Researcher: The target is an OmpA family protein from Brevundimonas: MSPDLMMAVVSAGLAQTAPLPPPPPPKPPLVHGYVYFESGSATPVRRYQIDPIEYLGPRVPTDSFVYVRGQTDTAGSEAFNQALAWKRAFAVADLLVLEGVDPRRIIVMSCGERLLNRSTADDTSDPLNRFVLFDWSSEPPRALASCPMKPYRR

The starting design is a 94-residue minibinder: MSKKTFEILSRVEIGNLIVDNLKDIDPNLSKEELEKIGEENEEVVLELLIKKNPKNKEYIEERKDLLKKIFEEEFYEFIEMMREGEEEEKKKKR

Predicted complex (target, then binder):
Amino acid sequence: MSPDLMMAVVSAGLAQTAPLPPPPPPKPPLVHGYVYFESGSATPVRRYQIDPIEYLGPRVPTDSFVYVRGQTDTAGSEAFNQALAWKRAFAVADLLVLEGVDPRRIIVMSCGERLLNRSTADDTSDPLNRFVLFDWSSEPPRALASCPMKPYRR
Amino acid sequence: MSKKTFEILSRVEIGNLIVDNLKDIDPNLSKEELEKIGEENEEVVLELLIKKNPKNKEYIEERKDLLKKIFEEEFYEFIEMMREGEEEEKKKKR
Repeated sequence: MSPDLMMAVVSAGLAQTAPLPPPPPPKPPLVHGYVYFESGSATPVRRYQIDPIEYLGPRVPTDSFVYVRGQTDTAGSEAFNQALAWKRAFAVADLLVLEGVDPRRIIVMSCGERLLNRSTADDTSDPLNRFVLFDWSSEPPRALASCPMKPYRR
Repeated sequence: MSKKTFEILSRVEIGNLIVDNLKDIDPNLSKEELEKIGEENEEVVLELLIKKNPKNKEYIEERKDLLKKIFEEEFYEFIEMMREGEEEEKKKKR
């Protein structure tokens, strides 16, 4: 059980008093999936007990845009890492389509070796920075200054 | 396995084999040089696909024309992605 889900359960029980309006219910936890990769690989690691693609993909609302952001660590050249992050994002997007996500609603992004989850020196291998993050929103795509994005278009 | 499922899974695997085998390619080579490299590596990648999936050897061999098309698409897409990465590097230096 994720900390976000536990947090929602705990918060719901406290909101029942006072002449002030009750606080709004806790927002549901942000739902997102992390998929990790070995160094230099665009093949998603699939060895988790609950595979985020198989679990979350069928649960994506049909009216949402799905954002699939690829990321590398800083090992290797920036040009290669932009391409690797693209391949990672497209690989996860491909697998989400197999799980029923509408390909017309998927936006892929490549951040290359930028926007690290773990700050590291340049040319540093770190498995926690080798990932794809996917989530969804009813909001249409907006450009990020540091990460190219494009429609999935497959 | 459906045709669509095979195409998607093959694209994921071929895409990764291209990354593994061509990570040092110069994306700014001429069209003729890239075509030669692509043709040489197409057979290598298809052989590696069979080696990684030996239970599917006959199924893969029956669909080689499709897989060659997928390889060509993934190869030139990778070249384009690397070119885009070089452009992003130039923007960073600004």

Where do they meet?

Modeller: Mainly along the target's helical stretch from E78 to L98, flanked by its G40 to P44 loop, K150 and R154. The binder contacts this site chiefly through helices 1 and 3. Every structure and binding effect here is a computed estimate, not a measurement.

Researcher: What does the binder replacement M82->F do?

Modeller: Predicted affinity increases. Methionine lies against the target's F80 and A83, while phenylalanine contacts F80 and A79. A rigid ring probably suits this nonpolar patch better. Binder E86 also reaches target A79, though binder E84 loses its hydrogen bond to target W86. This becomes the running best.

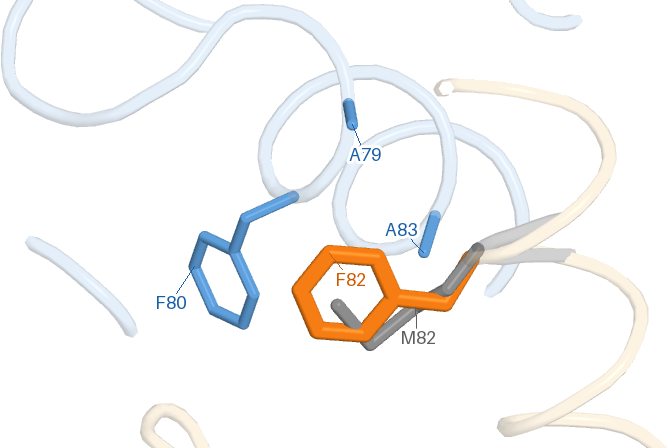
M82->F near target A79, F80 and A83, with the old side chain gray, the new one orange and target residues blue. Only one of the repeated predictions is pictured each time, with dashes for its possible hydrogen bonds; some don't hold up in repeat predictions, and the text doesn't count them.

Researcher: And R11->E in helix 1?

Modeller: It is predicted to bind far worse. Arginine only grazes the target's D94, and the glutamate design cannot be placed reliably. Repulsion between two acids is a possible cause.

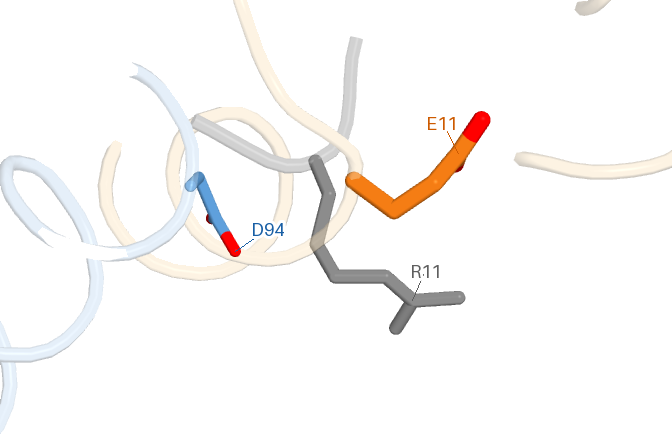
R11->E near target D94, laid onto the earlier design's pose.

Researcher: What about R11->L?

Modeller: The predicted effect is negative. Leucine makes fuller contact, with target D94 and R154, but a nonpolar side chain may be a poor partner for these charged groups.

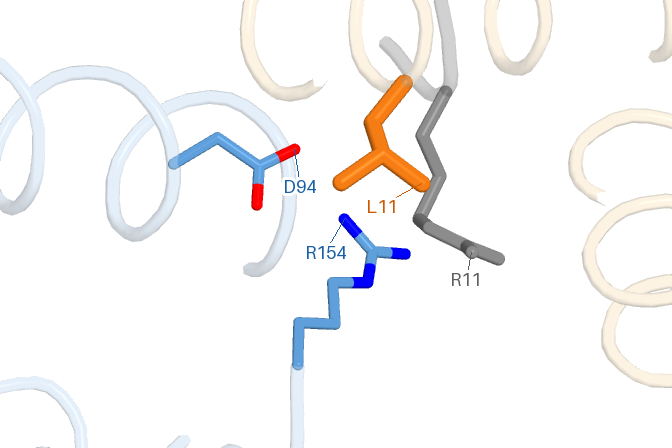
R11->L near target D94 and R154.

Researcher: How does K23->L fare, in the loop after helix 1?

Modeller: Predicted affinity decreases sharply. Both side chains rest against the target's F80, but binder V19 loses its contact with that ring. This small change hardly explains so large a drop.

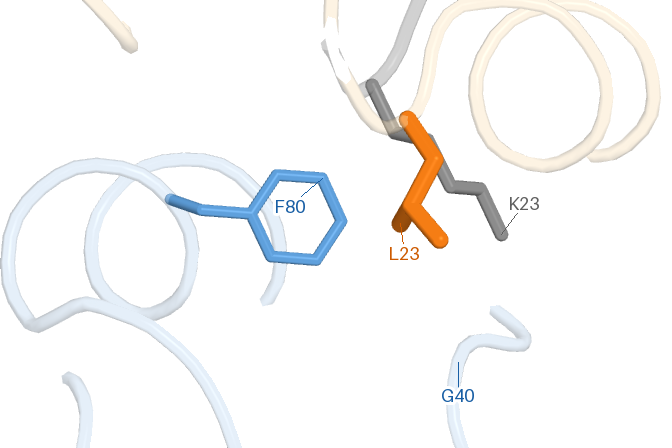
K23->L near target G40 and F80.

Researcher: And L9->Y in helix 1?

Modeller: It is expected to reduce affinity. Tyrosine keeps leucine's contact with target L98 and adds L95. Its bulk or hydroxyl may fit poorly beside these leucines, although the contacts show no penalty.

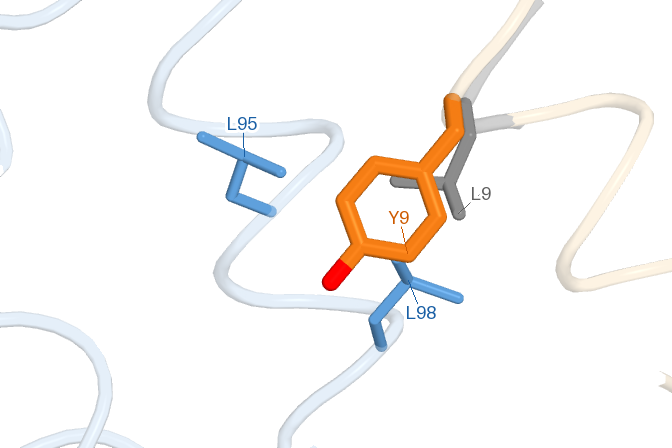
L9->Y near target L95 and L98.

Researcher: What happens with E74->T in helix 3?

Modeller: The design is predicted to bind worse. The backbone hydrogen bond to target K87 survives, but neutral threonine cannot keep the salt bridge to that lysine, which probably accounts for the loss.

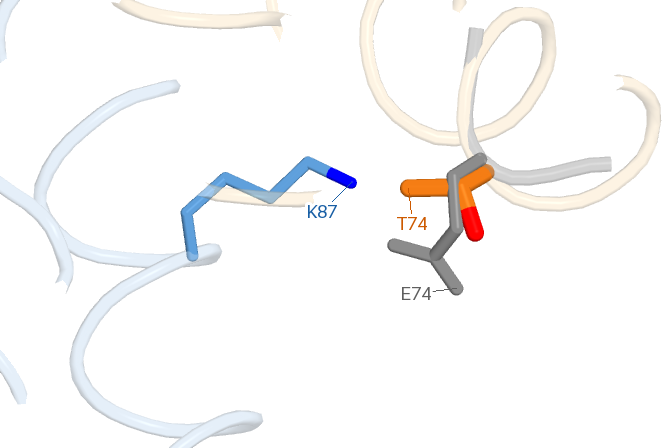
E74->T near target K87.

Researcher: What about E77->S + M81->R + E84->D + E86->Y, all in helix 3?

Modeller: Together they are predicted to be highly damaging, and no dependable pose emerges. Previously, E77 pairs with target K87 and R154, M81 covers A83, W86, K87 and F90, E84 pairs with K150, and E86 touches A79. Removing an acid and adding arginine beside a positive surface may be unfavorable, but no single replacement can be blamed.

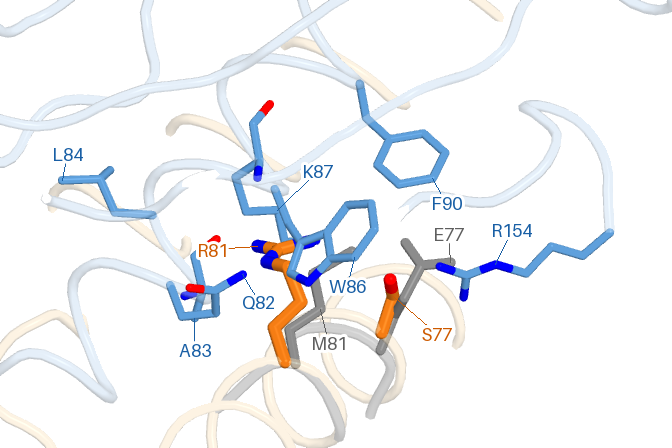
M81->R and E77->S near target W86, K87, F90 and R154, laid onto the earlier design's pose.

Researcher: And R11->T?

Modeller: The predicted effect is strongly negative. Threonine finds no lasting target contact, the binder shifts, and salt bridges vanish from binder E77 to target K87 and from binder K92 to target E78. Arginine outperforms acidic, nonpolar and small polar substitutes, so its length and charge may matter more than its faint contact with target D94 suggests.

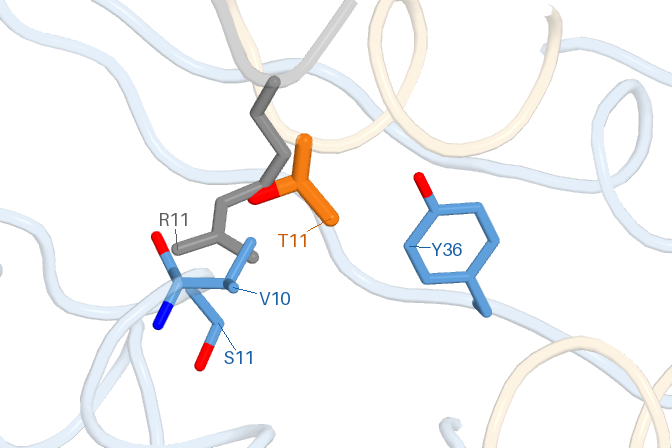
R11->T with target V10, S11 and Y36, the old binder laid onto the new pose.

Researcher: How about I8->H + N16->I + F78->V + F82->E?

Modeller: Predicted affinity decreases steeply, and the binder's placement becomes uncertain. In the running best, I8 meets target D94, V97 and L98, N16 hydrogen-bonds to A42 and T43, and the two phenylalanines lie against F80. All these interactions are put at risk together, so their shares cannot be separated.

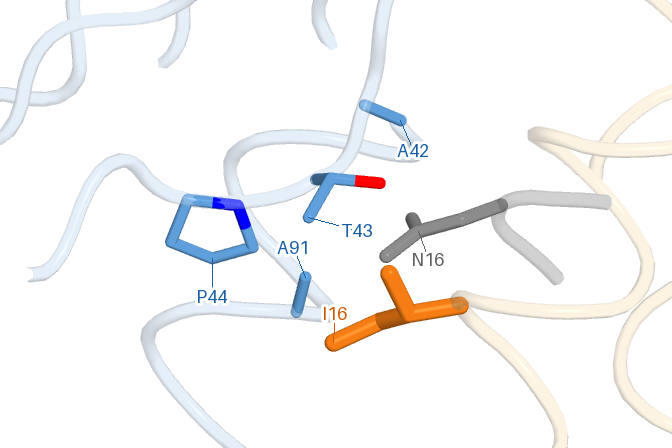
N16->I near target A42, T43, P44 and A91, laid onto the earlier design's pose.

Researcher: What does V12->H do in helix 1?

Modeller: Predicted affinity is essentially unchanged. Valine touches target A91 and D94. Histidine also reaches P44 and L95, and hydrogen-bonds to D94 and the A91 backbone. However, binder N16 loses target A42 and binder T5 loses target L98, so gains and losses may cancel. The running best keeps valine.

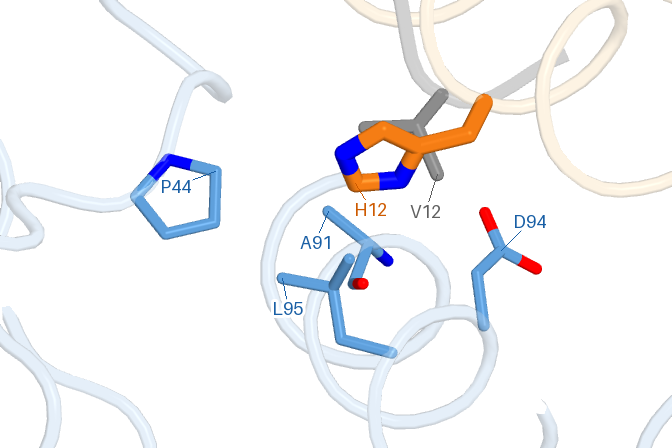
V12->H near target P44, A91, D94 and L95.

Researcher: And M81->F in helix 3?

Modeller: It is expected to enhance affinity. Phenylalanine retains methionine's contacts with target A83, W86, K87 and F90 and adds K150, while binder V12 gains target L95. The broad ring plausibly covers this aromatic and lysine-lined surface more fully. This is the new running best.

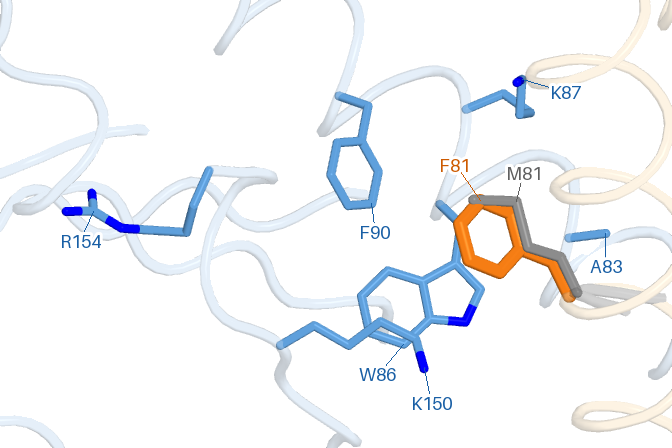
M81->F near target A83, W86, K87, F90, K150 and R154.

Researcher: What about F78->V alone?

Modeller: It is predicted to bind much worse, with no trustworthy pose. Phenylalanine spans target F80, A83 and K87, and valine is probably too short to bridge them.

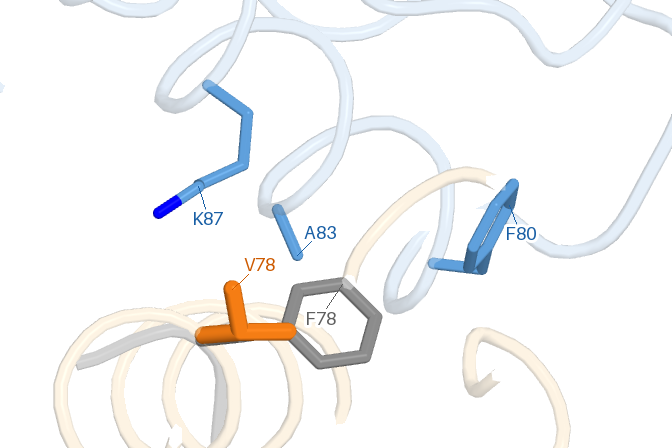
F78->V near target F80, A83 and K87, laid onto the earlier design's pose.

Researcher: How does G15->A + F81->D + K92->R + R94->Q fare?

Modeller: The combination is predicted to be advantageous and becomes the running best. In helix 1, A15 rests against target K87, which glycine only brushes. D81 keeps target A83 and W86, gives up K87 and F90, and forms a salt bridge with K150 as binder E84 loses its own. R92 turns a faint contact with target E78 into a salt bridge, despite the positive R114 nearby. Binder position 94, in the tail, has no lasting contact either way. Closer packing and charge pairing may both help, but no replacement is isolated.

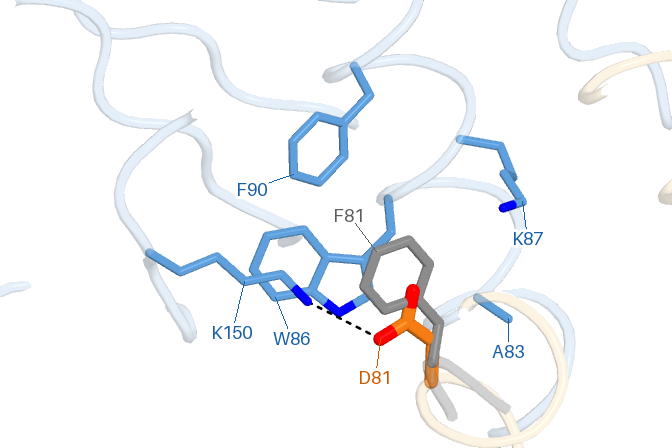
F81->D near target A83, W86, K87, F90 and K150.

Researcher: And I8->M + V12->I + N16->F + E77->I?

Modeller: The predicted effect is heavily negative. M8 and I12 keep the same target neighbors. F16 touches the target loop but lacks asparagine's hydrogen bonds to S41, T43 and the A42 backbone, and I77 gives up the salt bridge to target R154. Those polar losses are plausible causes, though neither is tested alone.

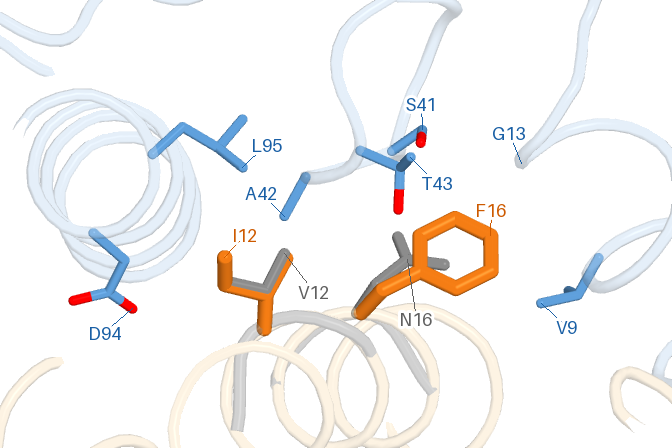
N16->F and V12->I near target S41, A42, T43, D94 and L95, the old binder laid onto the new pose.

Researcher: What about E86->M in helix 3?

Modeller: It is predicted to be tolerated, with no clear gain. Both side chains touch target A79, suggesting that charge matters little here. Glutamate stays.

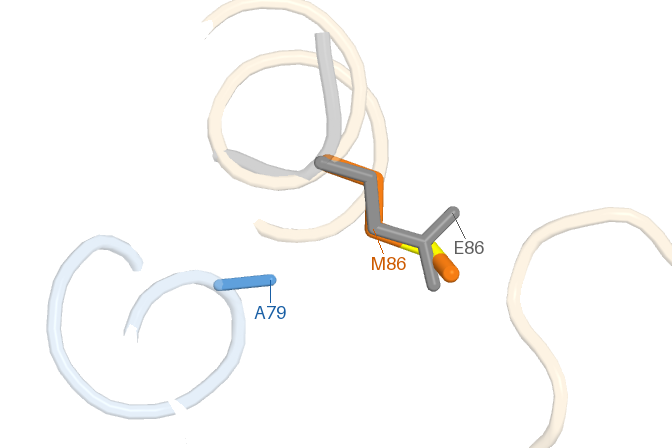
E86->M near target A79.

Researcher: And I8->A + R11->S + A15->D + E86->Q?

Modeller: These are expected to reduce affinity greatly. A8 keeps target L98 but loses D94 and V97, S11 only skims R154, which arginine rests against, and Q86 all but loses A79. D15 does gain salt bridges to target K87 and R154. Weakened packing along helix 1 may outweigh them, though the individual effects are unresolved.

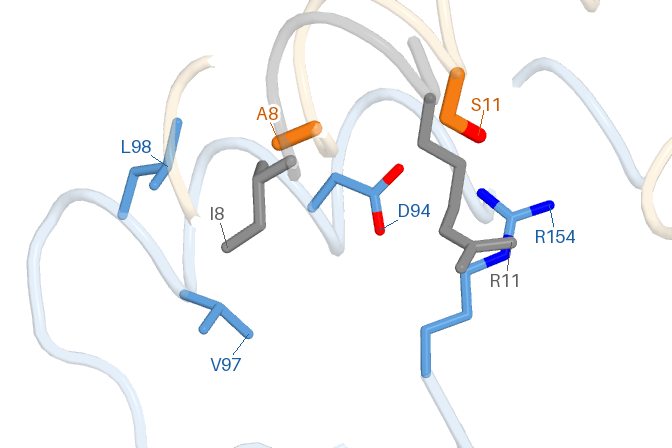
I8->A and R11->S near target D94, V97, L98 and R154.

Researcher: What does V12->H do on the current running best?

Modeller: Here predicted affinity decreases markedly. Histidine keeps target A91 and L95 and adds P44, but loses D94 and forms neither earlier hydrogen bond. Binder V19 also loses target F80 and L84. Histidine's bulk may be tolerable only when the surrounding design lets it hydrogen-bond.

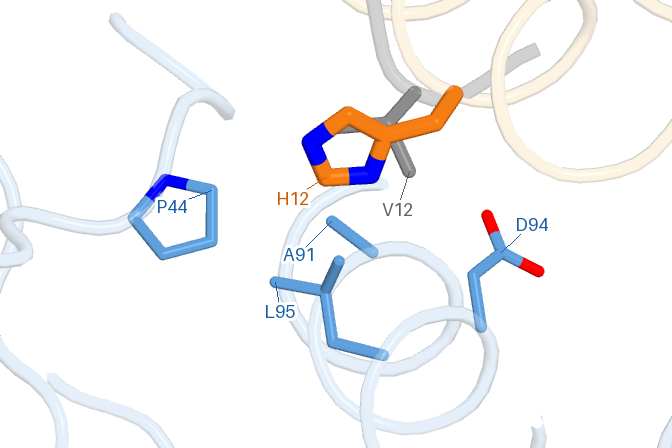
V12->H near target P44, A91, D94 and L95.

Researcher: Which design is best overall?

Modeller: The one differing from the start by G15->A + M81->D + M82->F + K92->R + R94->Q. It is predicted to bind far better, with a confidently modelled interface: MSKKTFEILSRVEIANLIVDNLKDIDPNLSKEELEKIGEENEEVVLELLIKKNPKNKEYIEERKDLLKKIFEEEFYEFIEDFREGEEEEKKRKQ

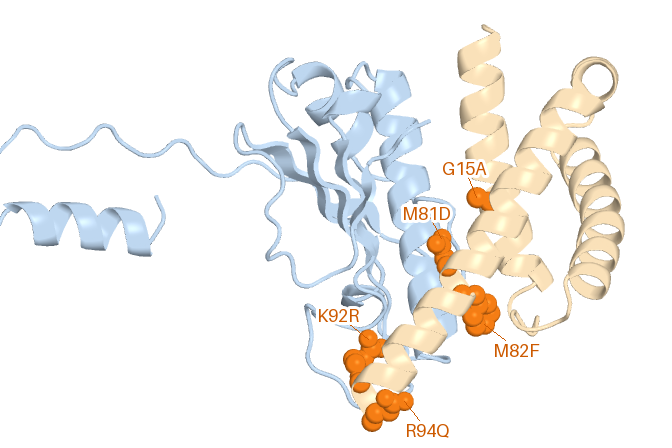
The final complex, with the target pale blue, the binder pale orange and side chains that differ from the start as orange spheres.

Researcher: So what does this target want from a binder?

Modeller: The predictions favor aromatic rings at binder positions 78 and 82 against target F80, and aliphatic side chains at 8, 9, 12 and 19 along the target helix. They favor acids at 74 and probably 77, facing target K87 and R154, and keeping R11 and K23, although the contacts leave those two preferences largely unexplained. Binder N16 appears useful for hydrogen-bonding to the target loop, but is only changed in groups.

Position 81 accepts phenylalanine, or aspartate paired with target K150 when A15, R92 and Q94 accompany it. Position 86 tolerates methionine. The predictions argue against shrinking F78, removing the charge at 74, or enlarging L9 to tyrosine or V12 to histidine. Extra contacts alone do not ensure higher predicted affinity.